# Mutating a nanobody against flagellar protein FlgN

The target is flagellar protein FlgN from Oscillospiraceae.

Target sequence: MDIRILEELLLKERLLYVKLSEFEDLTRQLGEALDRRDEISVQMLLNMRGEPANQLQEADGQLRRRLLELPEEDAIRARELLEGGEQQGPEEAALCAQVKQNQRLLRRCREMDKHISVRMGGNKSFYKKYR

Starting nanobody sequence: DVQLVESGGGLVQAGGSLRLSCAASGFTLSNARGYWGRQAPGKGREWVSDINADGGQIYYASSVKGRFTISRDNAKNTLYLQMNNLKPEDTALYYCVKADGWLGSLEIVWGQGTQVTVSS

Structure prediction before any mutation:
């Protein structure tokens, strides 16, 4: 795969990391507000999650659209890496590390959001919408 | 097994219309984001449009926005692309793509494509 394609994918995964981190931070604060029964903060934080959630969706969409434009061989390898596959050389190392970091962060976000959604009556989950 | 079969291509004059169909088999399209792409002669693949599973999020490339309409019929397991006001630069092999799964999980299946030729 062309090194320029690997660099492009890395930039997109770093954007995903930024948006996941923003969403995770707000989700954590929401859980804390629920723990202290601060209903004003709960409502505010639910509203504040909307913009990072939309940006996260858009970043994921841009990544997928880019994959469609790659030559078939490159698209197959890119998918393997983006799904958490192991590097096959040093040029893939940064992308592999960022992907695994994003997967861990997403897993934490999903668990927190699911737990919060249940506490709030089950209809607030960001992730149900994108199945 | 998993197949995507495009149809509805053909030769049309500039300003004309065509409706492409993509029949899916071997999987349930209603759980997947559907995509249309195209490849003009001697050029790379180009994303055209995509639609999410329930039809609530629809996106277009700037070159086709306002002229093309993507839709889905989940009961028929079929994806559509209505192409209006066609231009010669729309000449390409059009293919549908299934990419389902979650953020960070990708299954990519390509159709064989249907040729669209727009004459002046």
């Amino acid at each position: 795969m062309d090194i320029r394609i690997l660099e492009e994918l890395l930039l997109k995964e770093r954007l995903l990391y930024v948006k996941l981190s923003e969403f995770e931070d707000l989700t954590r604060q929401l859980g804390e507000a629920l723990d202290r029964r601060d209903e004003i903060s709960v409502q505010m934080l639910l509203n504040m999650r909307g913009e990072p959630a939309n940006q996260l969706q858009e970043a994921d969409g841009q990544l997928r659209r880019r994959l469609l434009e790659l030559p078939e061989e490159d698209a197959i390898r890119a998918r393997e890496l983006l799904e958490g596959g192991e590097q096959q050389g040093p040029e893939e190392a940064a992308l592999c590390a960022q992907v695994k970091q994003n997967q861990r962060l997403l897993r934490r976000c999903r668990e927190m959001d699911k737990h919060i959604s249940v506490r709030m009556g089950g209809n607030k989950s960001f992730y149900k919408k994108y199945r | 097994d998993v197949q995507l079969v495009e149809s509805g291509g053909g030769l049309v004059q500039a300003g004309g219309s065509l409706r492409l169909s993509c029949a899916a088999s071997g999987f349930t399209l209603s759980n997947a984001r559907g995509y249309w792409g195209r490849q003009a002669p001697g050029k790379g693949r180009e994303w055209v449009s995509d639609i999410n599973a329930d039809g609530g999020q629809i996106y277009y490339a700037s070159s086709v926005k306002g002229r093309f309409t993507i839709s889905r019929d989940n009961a028929k397991n079929t994806l559509y692309l209505q192409m209006n006001n066609l231009k010669p630069e729309d000449t390409a092999l059009y293919y549908c793509v299934k990419a389902d799964g979650w953020l960070g999980s990708l299954e990519i299946v390509w159709g064989q494509g249907t040729q669209v030729t727009v004459s002046s």

Every structure and outcome here comes from a prediction model, and no binding has been measured.

## D to T at position 50, S to Y at 105

Do these binder mutations make association with the target less stable?

Prediction: Yes, much less stable. In the starting binder, D50 forms a salt bridge with target R65, and the S105 backbone hydrogen-bonds to target R64. The variant has no reliable modelled placement. Losing the charge pair is a plausible cause, but the bulky tyrosine could also contribute. The starting design remains the running best.

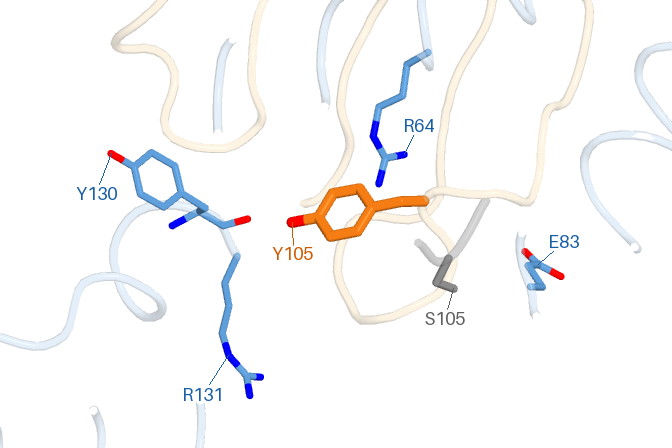
S to Y at binder position 105, overlaid on the earlier pose, with the old side chain gray, the new one orange, and target R64, E83, Y130 and R131 blue. Each close-up shows one of several predicted models, with close polar atoms joined by dashes; the text counts only contacts that most of the models share.

## D to W at position 50, S to T at 105, L to E at 106

Do these mutations give better affinity than the running best has?

Prediction: No, far poorer affinity, with no dependable bound structure. The binder again gives up the acid that pairs with target R65. It also branches the side chain at 105 and puts a charge in place of L106, which rests against target R64, R79 and L82. Any of these could be costly, and none is kept.

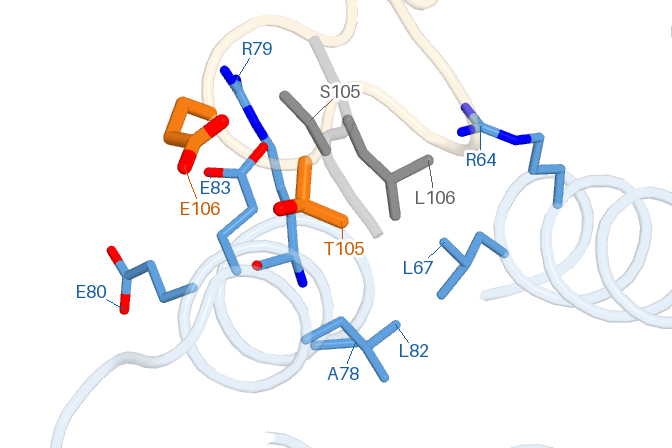
L to E at binder position 106 and S to T at 105, overlaid on the earlier pose near target R64, R79, L82 and E83.

## R to W at position 33

Does this mutation compromise recognition of the target?

Prediction: Yes, severely. Binder R33, in CDR1, has no lasting target contact in the starting design, and the variant's placement is uncertain, so the contacts do not explain the loss. Arginine stays.

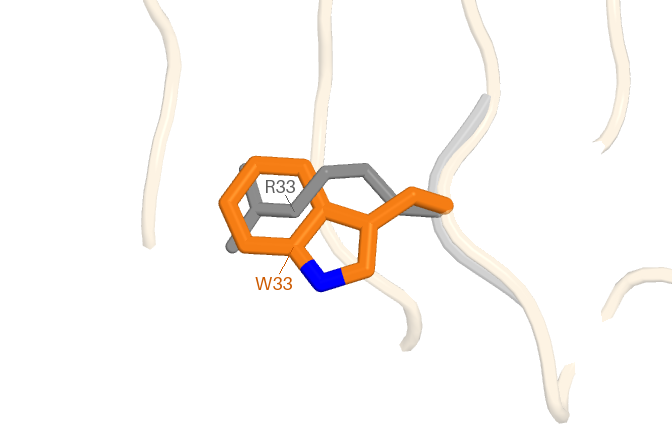
R to W at binder position 33, overlaid on the earlier pose, with no target residue close enough to draw.

## E to G at position 107

Is this mutation likely to make the binder stickier toward the target?

Prediction: No, likely much less sticky. Binder E107 lies against target R79, whereas the variant finds no convincing fit. Glycine removes an acidic side chain beside a positive one and may also loosen the CDR3 loop. Glutamate stays.

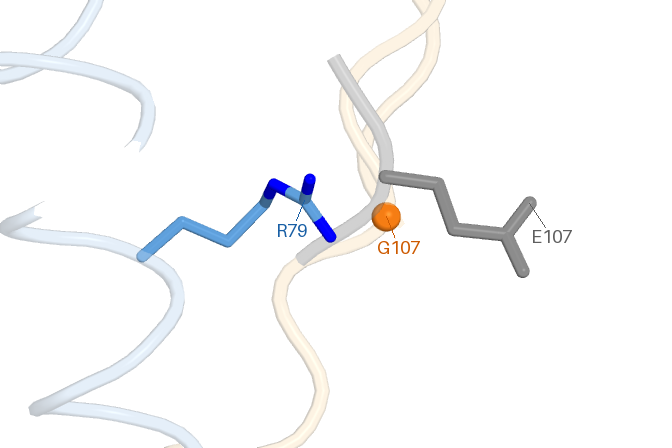
E to G at binder position 107, beside target R79.

## G to W at position 101, E to Y at 107

Does this pair hurt or help binding?

Prediction: It hurts greatly. Binder G101 only grazes target R64, while binder E107 leans on target R79. Two large rings may crowd CDR3, or the missing acid may matter again, but there is no trustworthy structure to settle it. Both mutations are dropped.

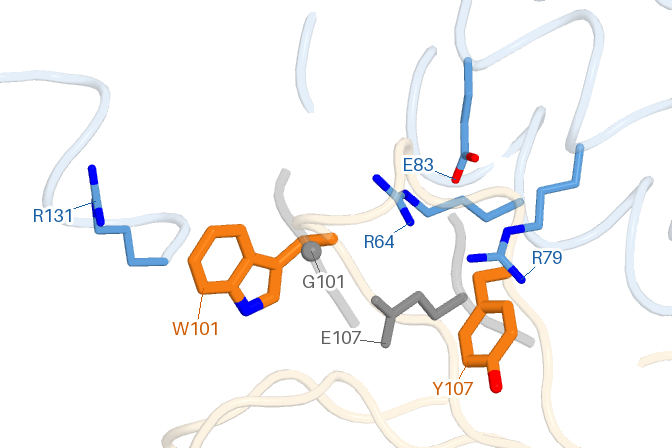
G to W at binder position 101 and E to Y at 107, overlaid on the earlier pose near target R64, R79, E83 and R131.

## D to M at position 50, L to A at 106

Do these mutations make association less stable?

Prediction: Yes, far less stable, and the bound arrangement is unresolved. Methionine cannot replace the salt bridge to target R65, and alanine offers less surface than leucine to target R64, R79 and L82. Either loss could account for the result, and neither mutation is kept.

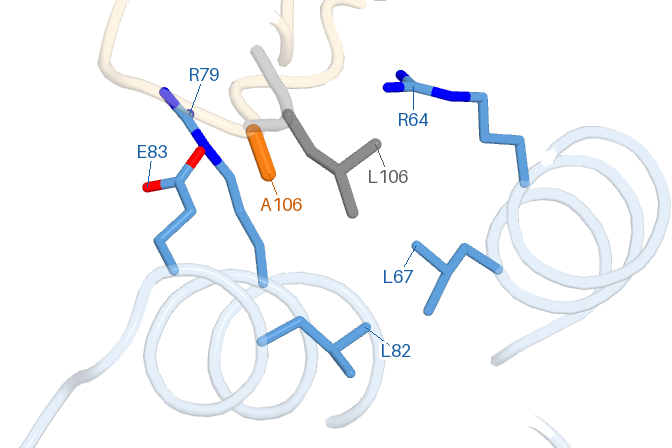
L to A at binder position 106, overlaid on the earlier pose among target R64, L67, R79, L82 and E83.

## A to W at position 99

Does this mutation give better affinity than the running best has?

Prediction: No, much poorer affinity. Binder A99, near the start of CDR3, just brushes target R64. The tryptophan variant cannot be placed reliably, perhaps because a light contact need not mean spare room for a large ring. The starting design is still the running best.

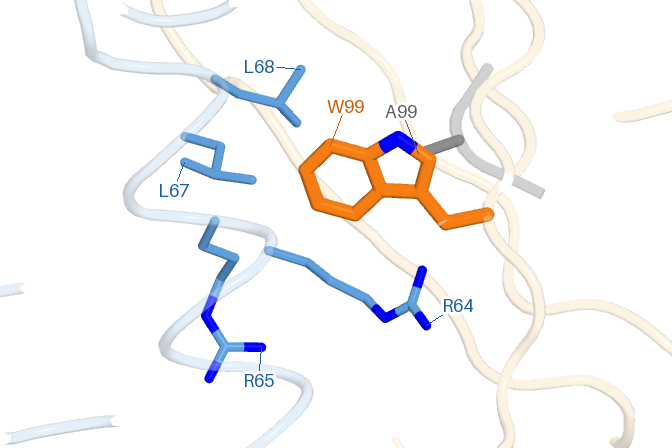
A to W at binder position 99, near target R64, R65, L67 and L68.

## G to R at position 55, W to F at 102, G to D at 104

Do these mutations compromise recognition of the target?

Prediction: No, recognition improves. Binder position 55, previously without a lasting contact, now hydrogen-bonds to target N54. Where binder W102 lies against target Y127, F102 meets target L56, Q57, D60 and Y130, and its backbone hydrogen-bonds to target R110. Binder G104 only skims target R64, but D104 rests on target L106 and forms a salt bridge with R110.

Elsewhere, binder A99 settles against target R64, and binder R33 comes near that same positive charge, a possible cost. The smaller ring and new charge pair plausibly suit this surface, though no single mutation can take the credit. All three enter the running best.

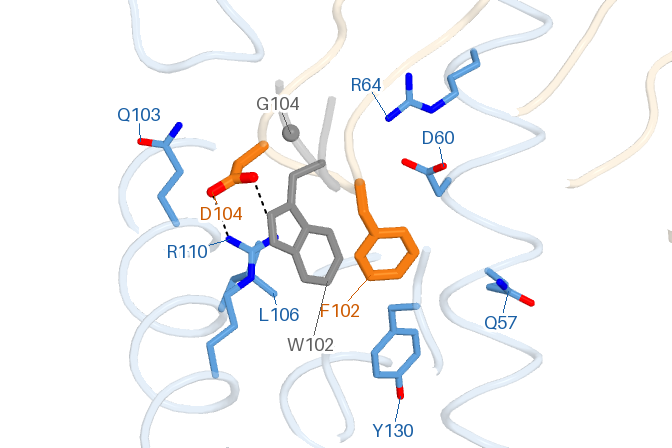
W to F at binder position 102 and G to D at 104, with target Q57, D60, L106, R110 and Y130.

## D to L at position 104

Is this mutation likely to make the binder stickier?

Prediction: No, likely less sticky. Leucine keeps the contact with target L106 and adds target Q103, but cannot form the salt bridge with R110. Binder F102 also loses its backbone hydrogen bond to that arginine, while binder I108 gains contact with target L68. The polar links appear to be worth more than the added packing, so aspartate stays.

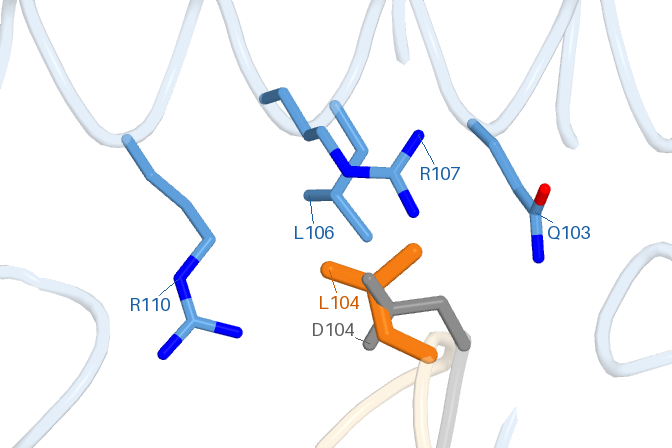
D to L at binder position 104, near target Q103, L106, R107 and R110.

## R to Y at position 33, F to L at 102

Does this pair hurt or help binding?

Prediction: It hurts badly, leaving no credible bound structure. Tyrosine removes a positive charge near target R64 and R65, which might seem useful. However, leucine replaces the ring that meets target L56, Q57, D60 and Y130, and replacing binder R33 alone was already harmful in the starting design. Either mutation may be responsible, and both are discarded.

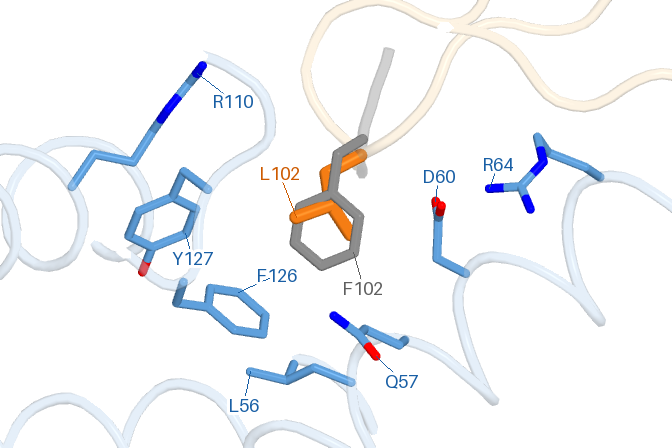
F to L at binder position 102, among target L56, Q57, D60, R110, F126 and Y127.

## G to Q at position 101, D to T at 104

Do these mutations make association less stable?

Prediction: Yes, much less stable. In the running best, the binder's G101 backbone hydrogen-bonds to target R64, and binder D104 pairs with target R110. Threonine lacks the charge for that pairing, and glutamine may restrict a backbone shape that glycine allows. The variant's own contacts are uncertain, and it is set aside.

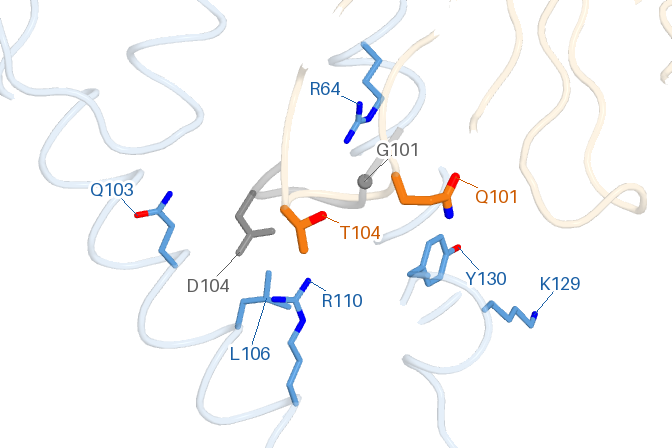
D to T at binder position 104 and G to Q at 101, with target R64, L106, R110 and Y130.

## Q to N at position 57, L to Y at 106

Do these mutations give better affinity than the running best has?

Prediction: Yes, better affinity. Binder Q57 has no persistent contact at this stage, and N57 only grazes the target's own Q57. Binder Y106 preserves leucine's contacts with target R64, L67 and L82 and adds L63. Its backbone still hydrogen-bonds to target E83, though packing on E83 and the bond to target R79 disappear.

Binder E107 regains contact with target R79, binder Y35 and A99 stop packing against target R64, and binder R55 approaches the like charge of target K129. Tyrosine may fill the leucine-rich patch more fully, but its effect is not isolated. Both mutations are carried forward.

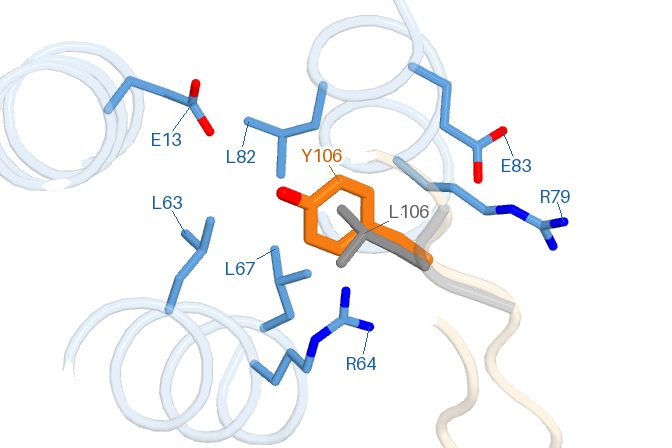
L to Y at binder position 106, among target L63, R64, L67, R79, L82 and E83.

## I to F at position 108

Does this mutation compromise recognition of the target?

Prediction: No, recognition improves. Binder I108 touches target L67, while F108 reaches both L67 and R64. Binder Y59 also gains packing and a hydrogen bond with target E58, and binder R55 no longer sits close to target K129. The broader ring probably covers this part of the helix better, and the adjustments elsewhere may help too. This variant becomes the running best.

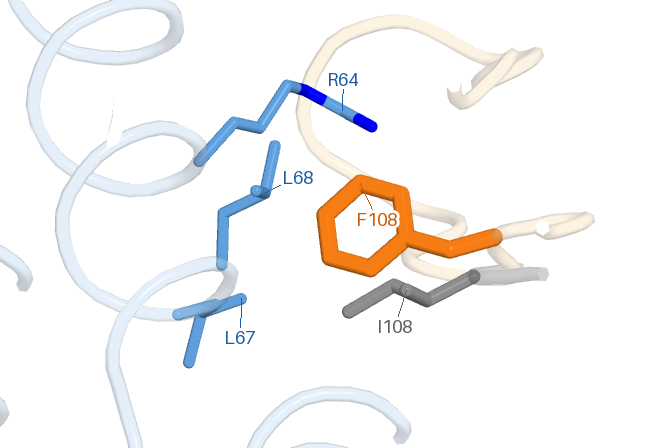
I to F at binder position 108, beside target R64, L67 and L68.

## D to E at position 50, D to W at 54, F to V at 108

Are these mutations likely to make the binder stickier?

Prediction: No, likely far less sticky, with no reliable placement. Binder D50 and D54 form salt bridges with target R65 and R131, respectively. Glutamate lengthens the first acid, tryptophan removes the second, and valine shrinks the side chain covering target R64 and L67. Their effects cannot be separated, and none is kept.

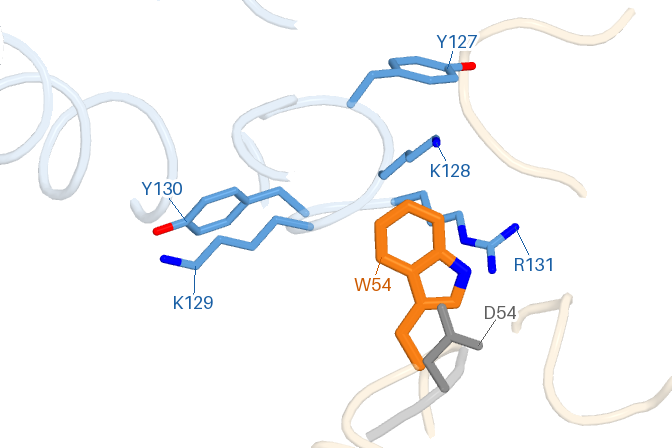
D to W at binder position 54, overlaid on the earlier pose near target Y127, K128, K129, Y130 and R131.

## G to Y at position 101

Does this mutation hurt or help binding?

Prediction: It hurts. Glycine only brushes target R64, whereas tyrosine hydrogen-bonds to target Q57. Binder R33 and R45 also gain hydrogen bonds to the target backbone at Q57 and L68. However, binder F102 loses its packing against target D60 and its backbone bond to target R110, and binder L103 loses its backbone bond to target D60. The larger residue seems to disturb its loop neighbours, so glycine stays.

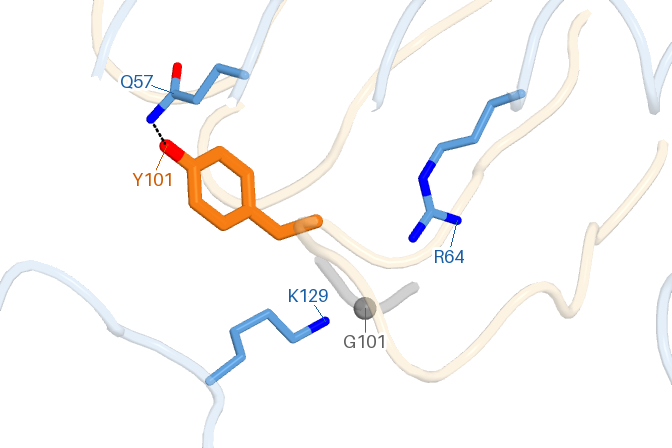
G to Y at binder position 101, near target Q57, R64 and K129.

## The resulting design

The best design overall carries G to R at position 55, Q to N at 57, W to F at 102, G to D at 104, L to Y at 106 and I to F at 108. It is predicted to bind far better than the start, with a confidently modelled interface.

Final sequence: DVQLVESGGGLVQAGGSLRLSCAASGFTLSNARGYWGRQAPGKGREWVSDINADRGNIYYASSVKGRFTISRDNAKNTLYLQMNNLKPEDTALYYCVKADGFLDSYEFVWGQGTQVTVSS

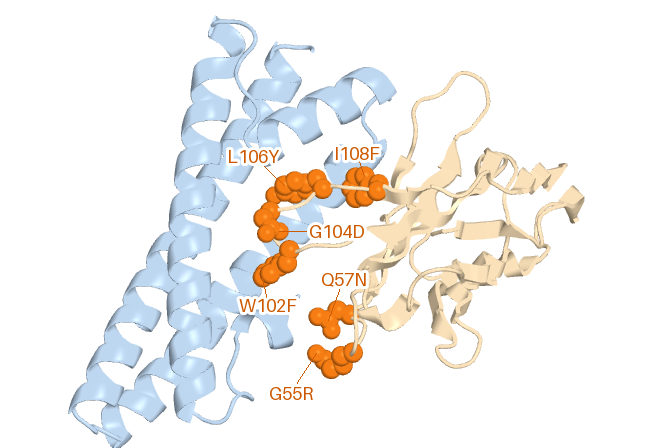
The whole final complex, with the target pale blue, the binder pale orange and the mutated side chains as orange spheres.

## What FlgN wants from a binder

The predictions favor a CDR3 that lays aromatic and aliphatic side chains against the target's helices. Binder F102 and L103 cover target L56 and D60, with F102 also reaching target F126, Y127 and Y130. Binder Y106 and F108 cover target R64 and L67, and the loop's backbone hydrogen-bonds to target D60, R64, E83 and R110. Alongside, binder Y35, V97 and W110 meet target L68, while binder W47 and Y59 lie against target R65.

They also favor acids facing the target's arginines: binder D50, D54, D104 and E107 pair with target R65, R131, R110 and R79, respectively. Single mutations support the acids at 104 and 107, whereas the evidence at 50 and 54 comes from combined changes.

The models argue against removing those acids, enlarging binder G101, or putting tryptophan in place of binder A99 or R33, the latter ending up paired with target D60. They favor aromatic bulk where it extends packing, as at binder position 108, while preserving the loop's charge pairs and its backbone bonds to target D60 and R110.